Designing a nanobody against a DUF2147 domain-containing protein

The target is a DUF2147 domain-containing protein from the FCB group: MKTLFASFAFFLFTALTIQAQDADAILGVWNNTEKDGRIEIYKEGGEYFGKIIWLKEPTDNGKPKTDENNPDESLQDNPILGLEILEGFTFEDGSWENGTIYDPKNGKTYSCEMTLKDRDVLEVRGYIGVSLFGRTVEWTREK

The starting nanobody, numbered sequentially along its chain: EVQLVESGGGLVQAGGSLRLSCVASGITISNHIMAWYRQPPGNERDWVATIEDDKTYYADSVKGRFTVSRDNAKNTLYLQMNSLEPEDTATYYCWDARNAIWGQGTLVTVSS

Predicted complex (target, then binder):
């Protein structure tokens, strides 16, 4: 007595759909890791940039905080609010690359790569030389 | 779309007074942290005064002579400048911290 097991022919191919990463998914407002600043990422001329649009503590005794650690003395009196800190990113192979990040807390500029872990979590990797020896932090999308 | 427009600058004798206005359009500036800056000819931009809610703050060089204020009904920031000195000669800018935007500036010239 042979029973036909149609259940062996029922191996459904469950295809995991991999959605292409949209280059413009990075656009918007992001909280930095310490949540003491917000960065707006925007697109201009096919490249991605970011500027500080909010600080938790924007003033020091009423004086707006300045870019006082900038290696260019002529820029040291400029407010940190409105400062462009992400420059020149291009989207390649699922990441935003070839750009730089400026850290006004120490006045240093790093090579930078960014990747989305998900819609609301951005990995920001700053490095000198090869990216393997860099530091990665997470920014979270502001809602 | 969003603009800050300064006015009220001009030529004034030392010891005189001027009142600068900064009219905002495209935004409402009530409750914003706002500031006045000035850029003397051939020099860097200097902080002058800040308004945050009901609190006002001043650079030492203008304290007691300048007063920053805001009229929410007119959506306007003011700088009253008294006892003007030649060293107050500069282009004056208003700045909105919330939108990180600058006005186009108004020139103040104080002659001796």
């Amino acid at each position: 007595m042979k029973t036909l097991f149609a259940s062996f022919a029922f191996f459904l191919f469950t295809a995991l759909t991999i959605q292409a990463q949209d280059a413009d998914a990075i656009l918007g407002v992001w909280n930095n890791t310490e949540k003491d600043g917000r960065i707006e990422i925007y697109k201009e001329g096919g490249e991605y940039f970011g500027k500080i649009i909010w600080l938790k503590e924007p003033t020091d005794n009423g004086k707006p905080k300045t870019d006082e650690n900038n290696p260019d003395e002529s820029l040291q009196d400029n407010p940190i609010l409105g400062l462009e800190i992400l420059e020149g990113f291009t989207f390649e192979d699922g990441s935003w690359e070839n750009g730089t990040i400026y850290d006004p807390k120490n006045g240093k500029t790093y090579s930078c790569e960014m990747t989305l872990k998900d819609r609301d979590v951005l990995e920001v990797r700053g490095y000198i030389g090869v990216s393997l020896f860099g530091r990665t932090v997470e920014w979270t999308r502001e809602k | 779309e969003v603009q800050l427009v300064e006015s009220g600058g001009g030529l004034v004798q030392a010891g005189g007074s001027l009142r600068l206005s900064c009219v905002a359009s495209g935004i409402t500036i009530s409750n914003h942290i706002m500031a006045w800056y000035r850029q003397p000819p051939g020099n860097e931009r200097d902080w002058v005064a800040t308004i945050e809610d009901d609190k006002t703050y001043y650079a030492d060089s203008v304290k007691g002579r300048f007063t920053v204020s805001r009229d929410n009904a007119k959506n306007t920031l003011y700088l009253q400048m008294n006892s003007l000195e030649p060293e107050d000669t500069a282009t004056y800018y208003c700045w909105d911290a919330r939108n990180a935007i600058w006005g186009q500036g108004t020139l103040v010239t104080v002659s001796s």

All structures and binding effects here are computed estimates, and none has been tested experimentally.

Q: What does Y57L, in the nanobody's CDR2, do to the starting design?

A: It is predicted to be deleterious. Y57 rests against N61 and G62 in a target loop, and with leucine there the complex cannot be modeled reliably. Glycine leaves its backbone exposed, which may suit a flat ring better than a branched side chain. The starting design remains the current lead.

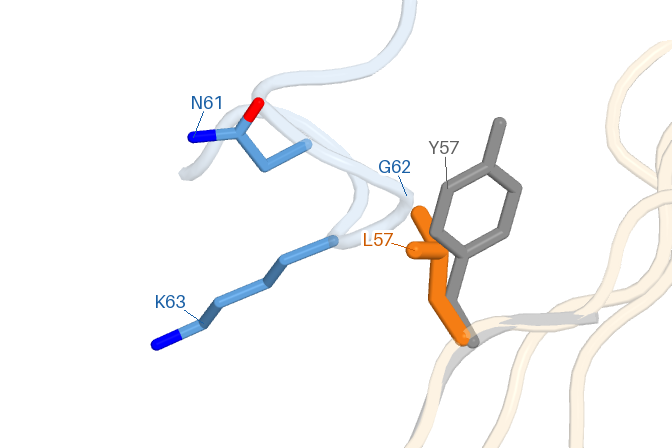
Y57L laid onto the earlier pose near target N61, G62 and K63, with the old side chain gray, the new one orange and target residues blue. Only one of the repeated predictions is pictured each time, with dashes for its possible hydrogen bonds; the text follows the consensus of the predictions, so the two can differ.

Q: How does the CDR2 pair E52S and Y57Q fare?

A: Predicted affinity decreases, so neither mutation is kept. The binder's E52 only grazes target T59, while Y57 covers N61 and G62. With the smaller serine and the flexible, polar glutamine, no dependable binding position emerges. Losing the ring is a plausible cause, but the two effects cannot be separated.

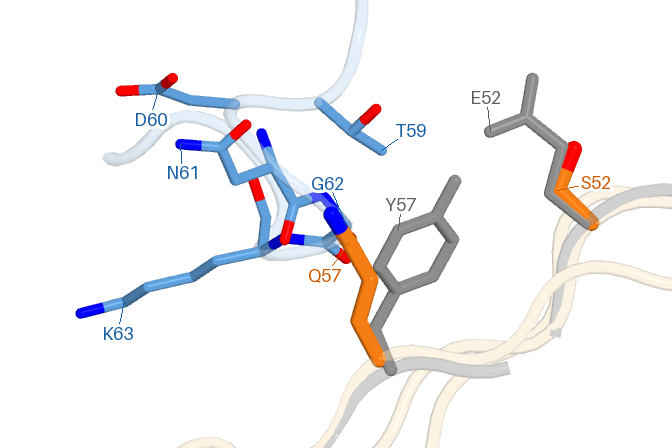
E52S and Y57Q laid onto the earlier pose, beside target residues T59 through K63.

Q: What happens with A97V and A100L, both in CDR3?

A: The pair is predicted to be strongly beneficial, and this design becomes the current lead. A100 met only target L81, whereas L100 also reaches I53, on a strand, and G82. A97 brushed L81, and V97 adds light contact with target P58 and P64. Elsewhere, the binder's R98 gains a hydrogen bond to the backbone of target L55 and settles against P58, while its W102 leaves target P79. Larger nonpolar side chains probably cover this greasy surface better than alanines do, though neither mutation can be credited alone.

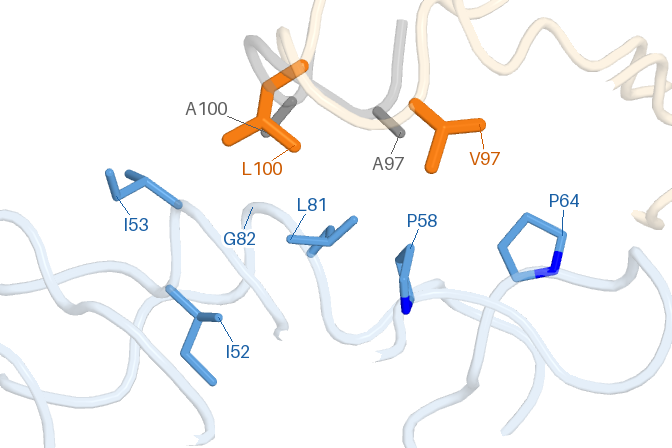
A97V and A100L among target I52, I53, P58, P64, L81 and G82.

Q: What is the effect of R98T, also in CDR3?

A: Predicted affinity increases greatly, and T98 joins V97 and L100 in the current lead. R98 hydrogen-bonded to the backbone of target L55 and lay against P58, yet the short threonine makes no persistent contact with the target. The contacts therefore do not explain the gain. Perhaps holding a long, charged side chain in place costs more than it returns, or threonine better suits the shape of CDR3.

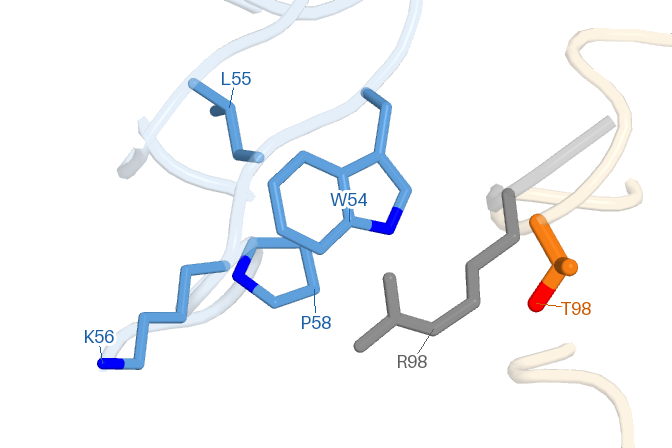
R98T beside target W54, L55, K56 and P58.

Q: How does the current lead respond to L100F?

A: The mutation is predicted to be harmful, and leucine stays. In the current lead, L100 sits against target I53 and L81. Phenylalanine keeps these and adds G82, while the binder's I33 and V97 close in on target P58. The added contacts do not account for a loss, though a rigid ring may fit this aliphatic patch less comfortably than leucine.

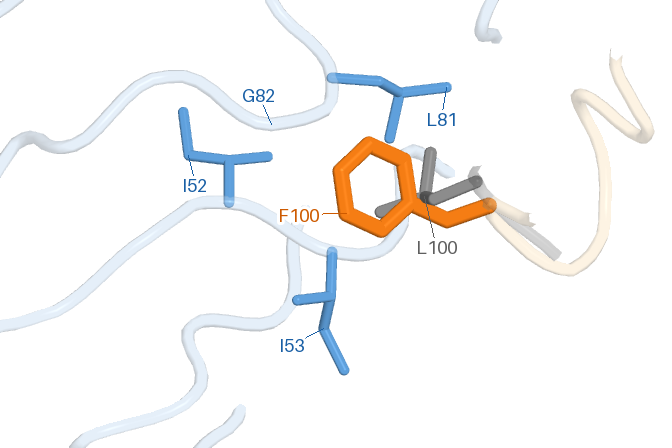
L100F with target I52, I53, L81 and G82.

Q: And L100D, at the same position?

A: Predicted affinity decreases sharply, so the current lead is unchanged. Aspartate still touches target L81 but loses I53, and the binder's I33 and V97 again move against target P58. The likely problem is that a short, charged side chain covers less of the nonpolar patch and gives up water without finding a polar partner.

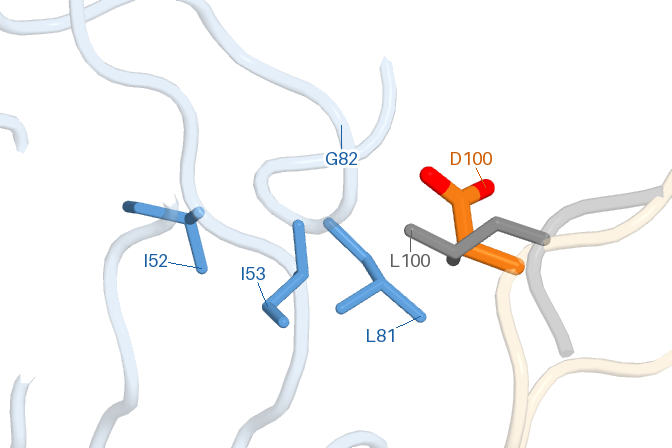
L100D facing target I52, I53, L81 and G82.

Q: What comes of combining I33S in CDR1 with Y57F in CDR2?

A: Together they are predicted to be highly deleterious, and both are dropped. I33 lightly touches target P58 and T59, and serine has no lasting contact there. F57 lies against target N61 and G62 just as tyrosine does. Isoleucine may matter more than its slight contact suggests, or the tyrosine hydroxyl may contribute, and this design cannot distinguish the two.

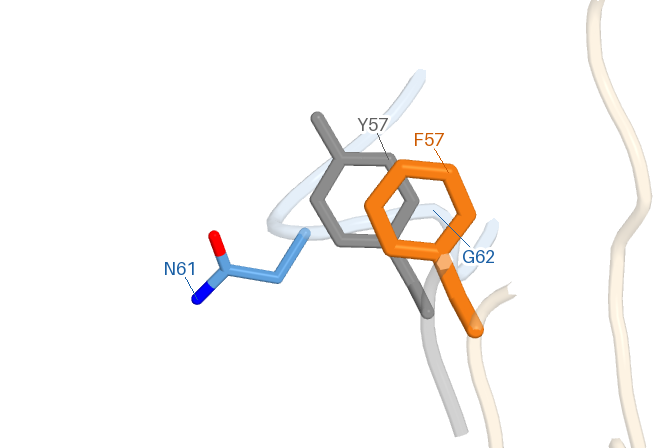
Y57F next to target N61 and G62.

Q: What does Y57L do now that the current lead carries V97, T98 and L100?

A: It is predicted to be very harmful, and tyrosine is retained. The contact of Y57 with target N61 and G62 again gives way to a complex that cannot be placed with confidence. The remodeled CDR3 apparently does not make this part of CDR2 dispensable.

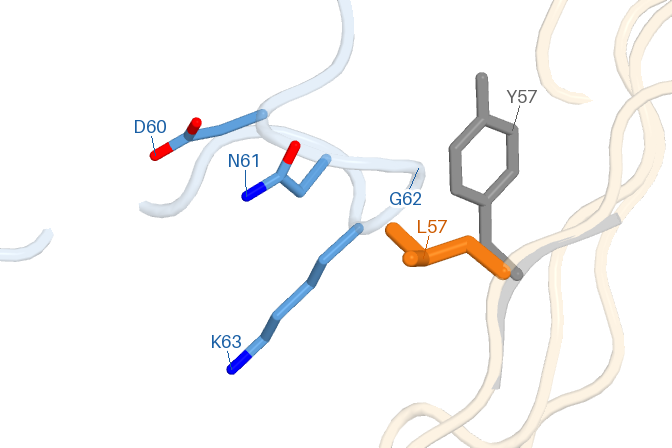
Y57L laid onto the earlier pose, near target D60, N61, G62 and K63.

Q: How does Y57R compare with the current lead?

A: Its predicted affinity is much lower, and it is set aside. Arginine reaches target N61 and G62, as tyrosine does. Around it, the binder's I33 presses closer to target T59, while framework residue W47 loses G62. Touching the same residues seems insufficient: a flexible, charged side chain may support this loop less well than a phenolic ring.

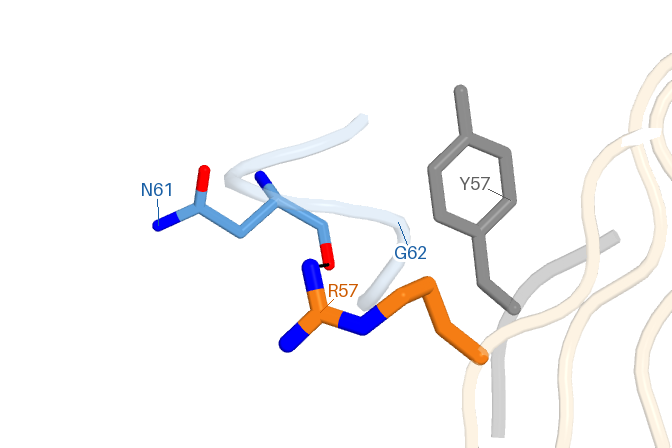
Y57R alongside target N61 and G62.

Q: What about lysine at that position, Y57K?

A: This mutation is predicted to be strongly deleterious, so Y57 stays. Lysine keeps the contact with target G62 but gives up N61. Its narrow chain offers no flat face, and its positive charge may be unwelcome near target K63.

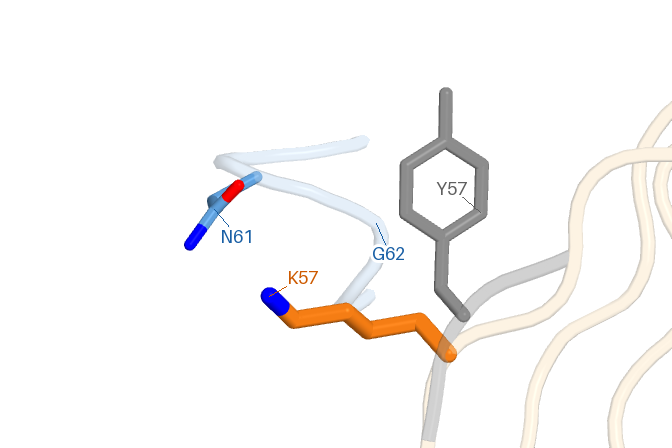
Y57K with target N61 and G62.

Q: What follows from T50K, elsewhere in CDR2?

A: Predicted affinity decreases steeply, and the current lead keeps threonine. T50 nestles against target G62 and hydrogen-bonds to its backbone. With lysine, the model finds no trustworthy arrangement of the complex. A short hydroxyl-bearing side chain suits such a close approach, whereas lysine probably overshoots the backbone and crowds the loop.

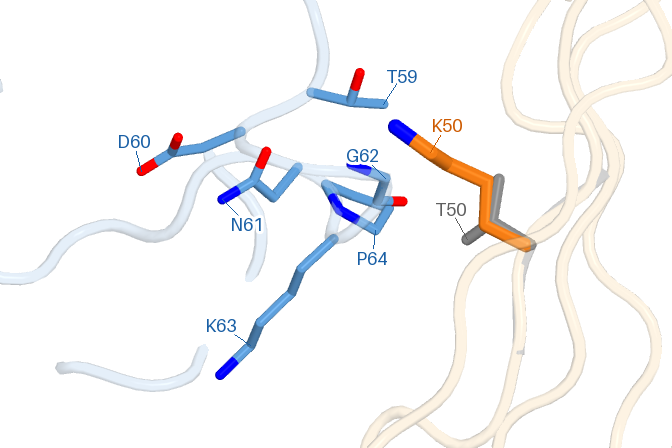
T50K laid onto the earlier pose, by target residues T59 through P64.

Q: How do V97W and L100S work together in CDR3?

A: The combination is predicted to be very harmful and is not carried forward. V97 skims target P64 and L81, and L100 covers I53 and L81. The new binding geometry is too uncertain to read. Tryptophan may be too bulky for position 97 and serine too small and polar for position 100, and either could be responsible.

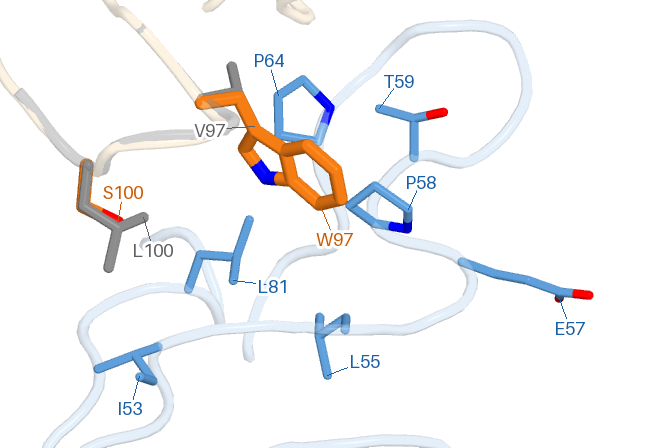
V97W and L100S laid onto the earlier pose, amid target I53, L55, E57, P58, T59, P64 and L81.

Q: What is the result of pairing Y57G with L100I?

A: A large decrease in affinity is predicted, leaving the current lead in place. Glycine has no side chain to put against target N61 and G62 and makes no stable contact. I100 preserves leucine's contacts with target I53 and L81 and adds G82, while the binder's I33 meets target P58. The vacancy at position 57 is the likelier cause, although isoleucine is not tested alone.

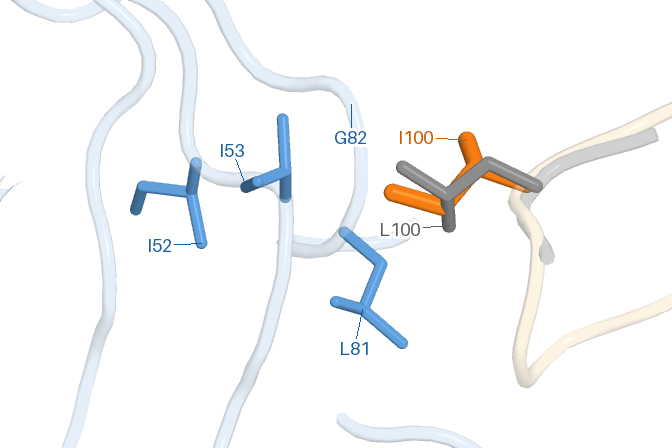
L100I among target I52, I53, L81 and G82.

Q: What if L100I is paired with Y57V instead?

A: This design is predicted to be deleterious relative to the current lead and is not kept. Valine touches target G62 but misses N61, and the binder's W47 loses G62. I100 again meets target I53, L81 and G82. The penalty is milder than in the preceding design, which differs only at position 57, so valine seems to recover part of what glycine loses. Whether isoleucine itself helps remains open.

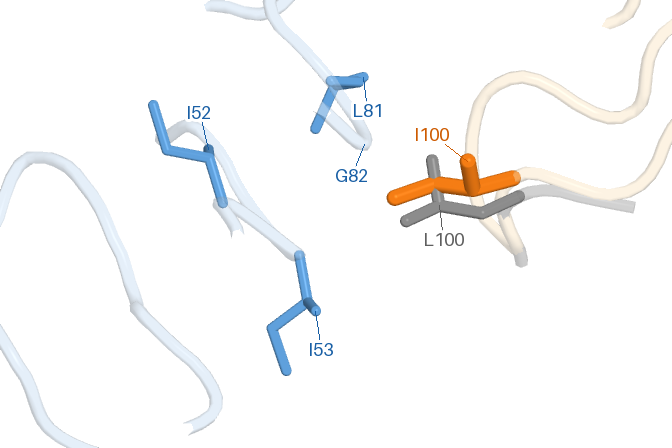
L100I beside target I52, I53, L81 and G82.

Q: How do two aspartates in CDR2, E52D and Y57D, perform?

A: They are predicted to be highly harmful, and neither is adopted. E52D shortens a side chain that only just reaches target T59, and Y57D replaces the ring against target N61 and G62 with a small charged group. No convincing complex results. The loss of tyrosine fits the other designs, but a contribution from position 52 cannot be excluded.

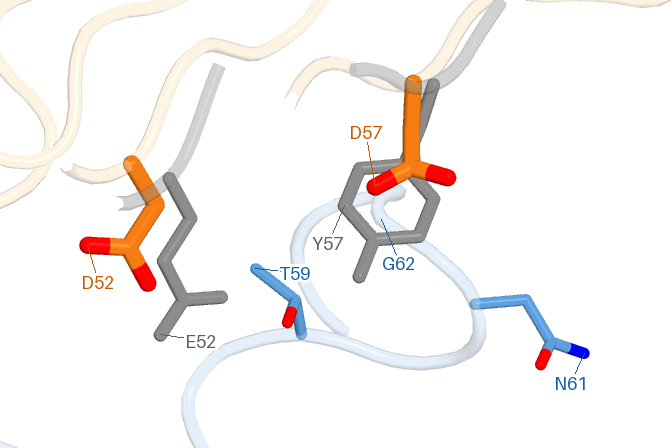
E52D and Y57D near target T59, N61 and G62.

Q: What does W95F, at the base of CDR3, change?

A: Predicted affinity decreases greatly, so tryptophan stays. W95 spans target P64, P79 and L81, linking separate stretches of loop, and with phenylalanine the binder's placement becomes uncertain. Proline rings stack well against aromatic faces, and phenylalanine is probably too small to bridge them as the fused rings of tryptophan do.

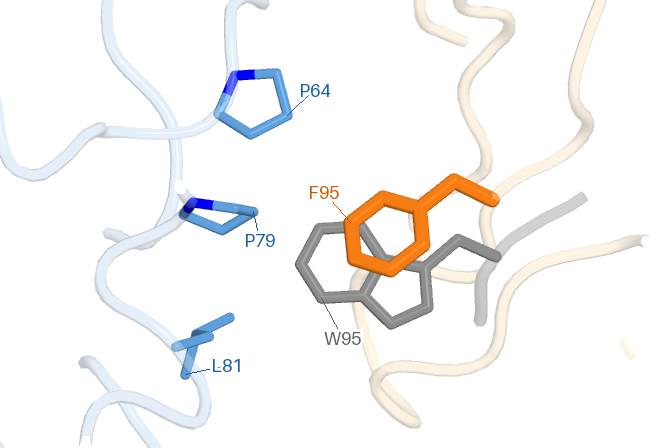
W95F with target P64, P79 and L81.

Q: What happens when Y57L is combined with V97L?

A: The pair is predicted to be strongly deleterious, and the current lead stands. Y57 lay against target N61 and G62, and V97 lightly met target P64 and L81, but the double mutant yields no reliable model of these contacts. Y57L alone already carries a large predicted penalty, so this says little about leucine at position 97.

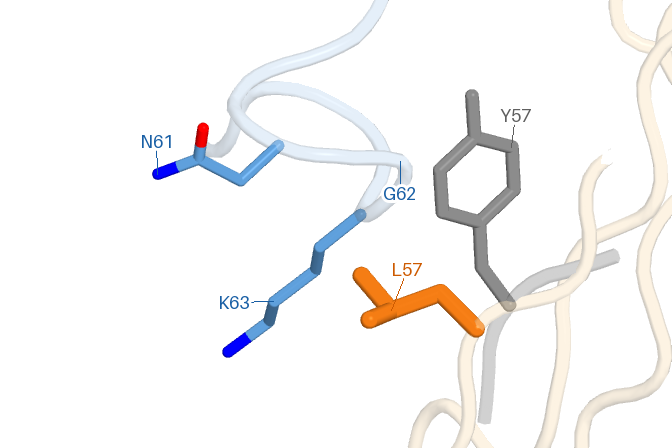
Y57L beside target N61, G62 and K63.

The best design overall carries A97V, R98T and A100L. Its predicted binding is far better than that of the starting design, and its modeled interface is moderately confident.

Its sequence is: EVQLVESGGGLVQAGGSLRLSCVASGITISNHIMAWYRQPPGNERDWVATIEDDKTYYADSVKGRFTVSRDNAKNTLYLQMNSLEPEDTATYYCWDVTNLIWGQGTLVTVSS

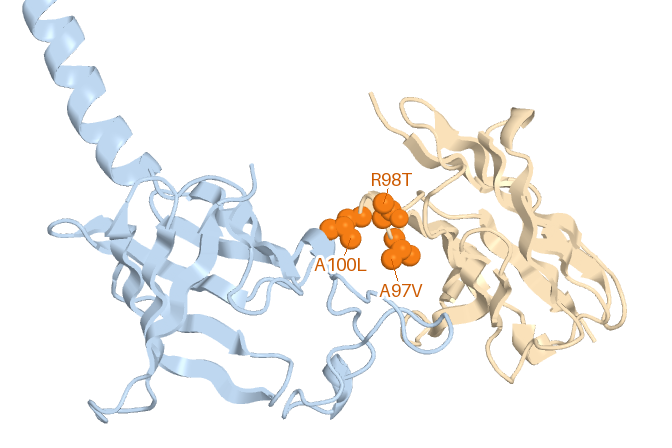
The whole final complex, with the target pale blue, the binder pale orange and the side chains that differ from the start as orange spheres.

For this target, the predictions favor a binder that cradles the loop from N61 to P64 and covers the nonpolar surface around I53, P79 and L81. The binder's framework residues Y37 and W47 both meet target P64, with W47 also reaching G62 and K63, though neither was varied. Position 50 favors a compact threonine that hydrogen-bonds to the backbone of target G62. Position 57 favors tyrosine against target N61 and G62, and every design that replaces it has lower predicted affinity.

In CDR3, the predictions favor a broad tryptophan at position 95 across target P64, P79 and L81, and a medium-sized aliphatic leucine at position 100 against target I53 and L81. Valine at 97 accompanies a large predicted gain, although its own share is unknown. At 98, threonine is preferred to arginine despite making no steady contact.

The changes to avoid, by these predictions, are charged side chains at binder positions 50, 57 and 100, leucine at 57, a smaller ring at 95 and phenylalanine at 100. Extra contacts alone are a poor guide here, and side chains whose size and polarity match the surface appear to matter more.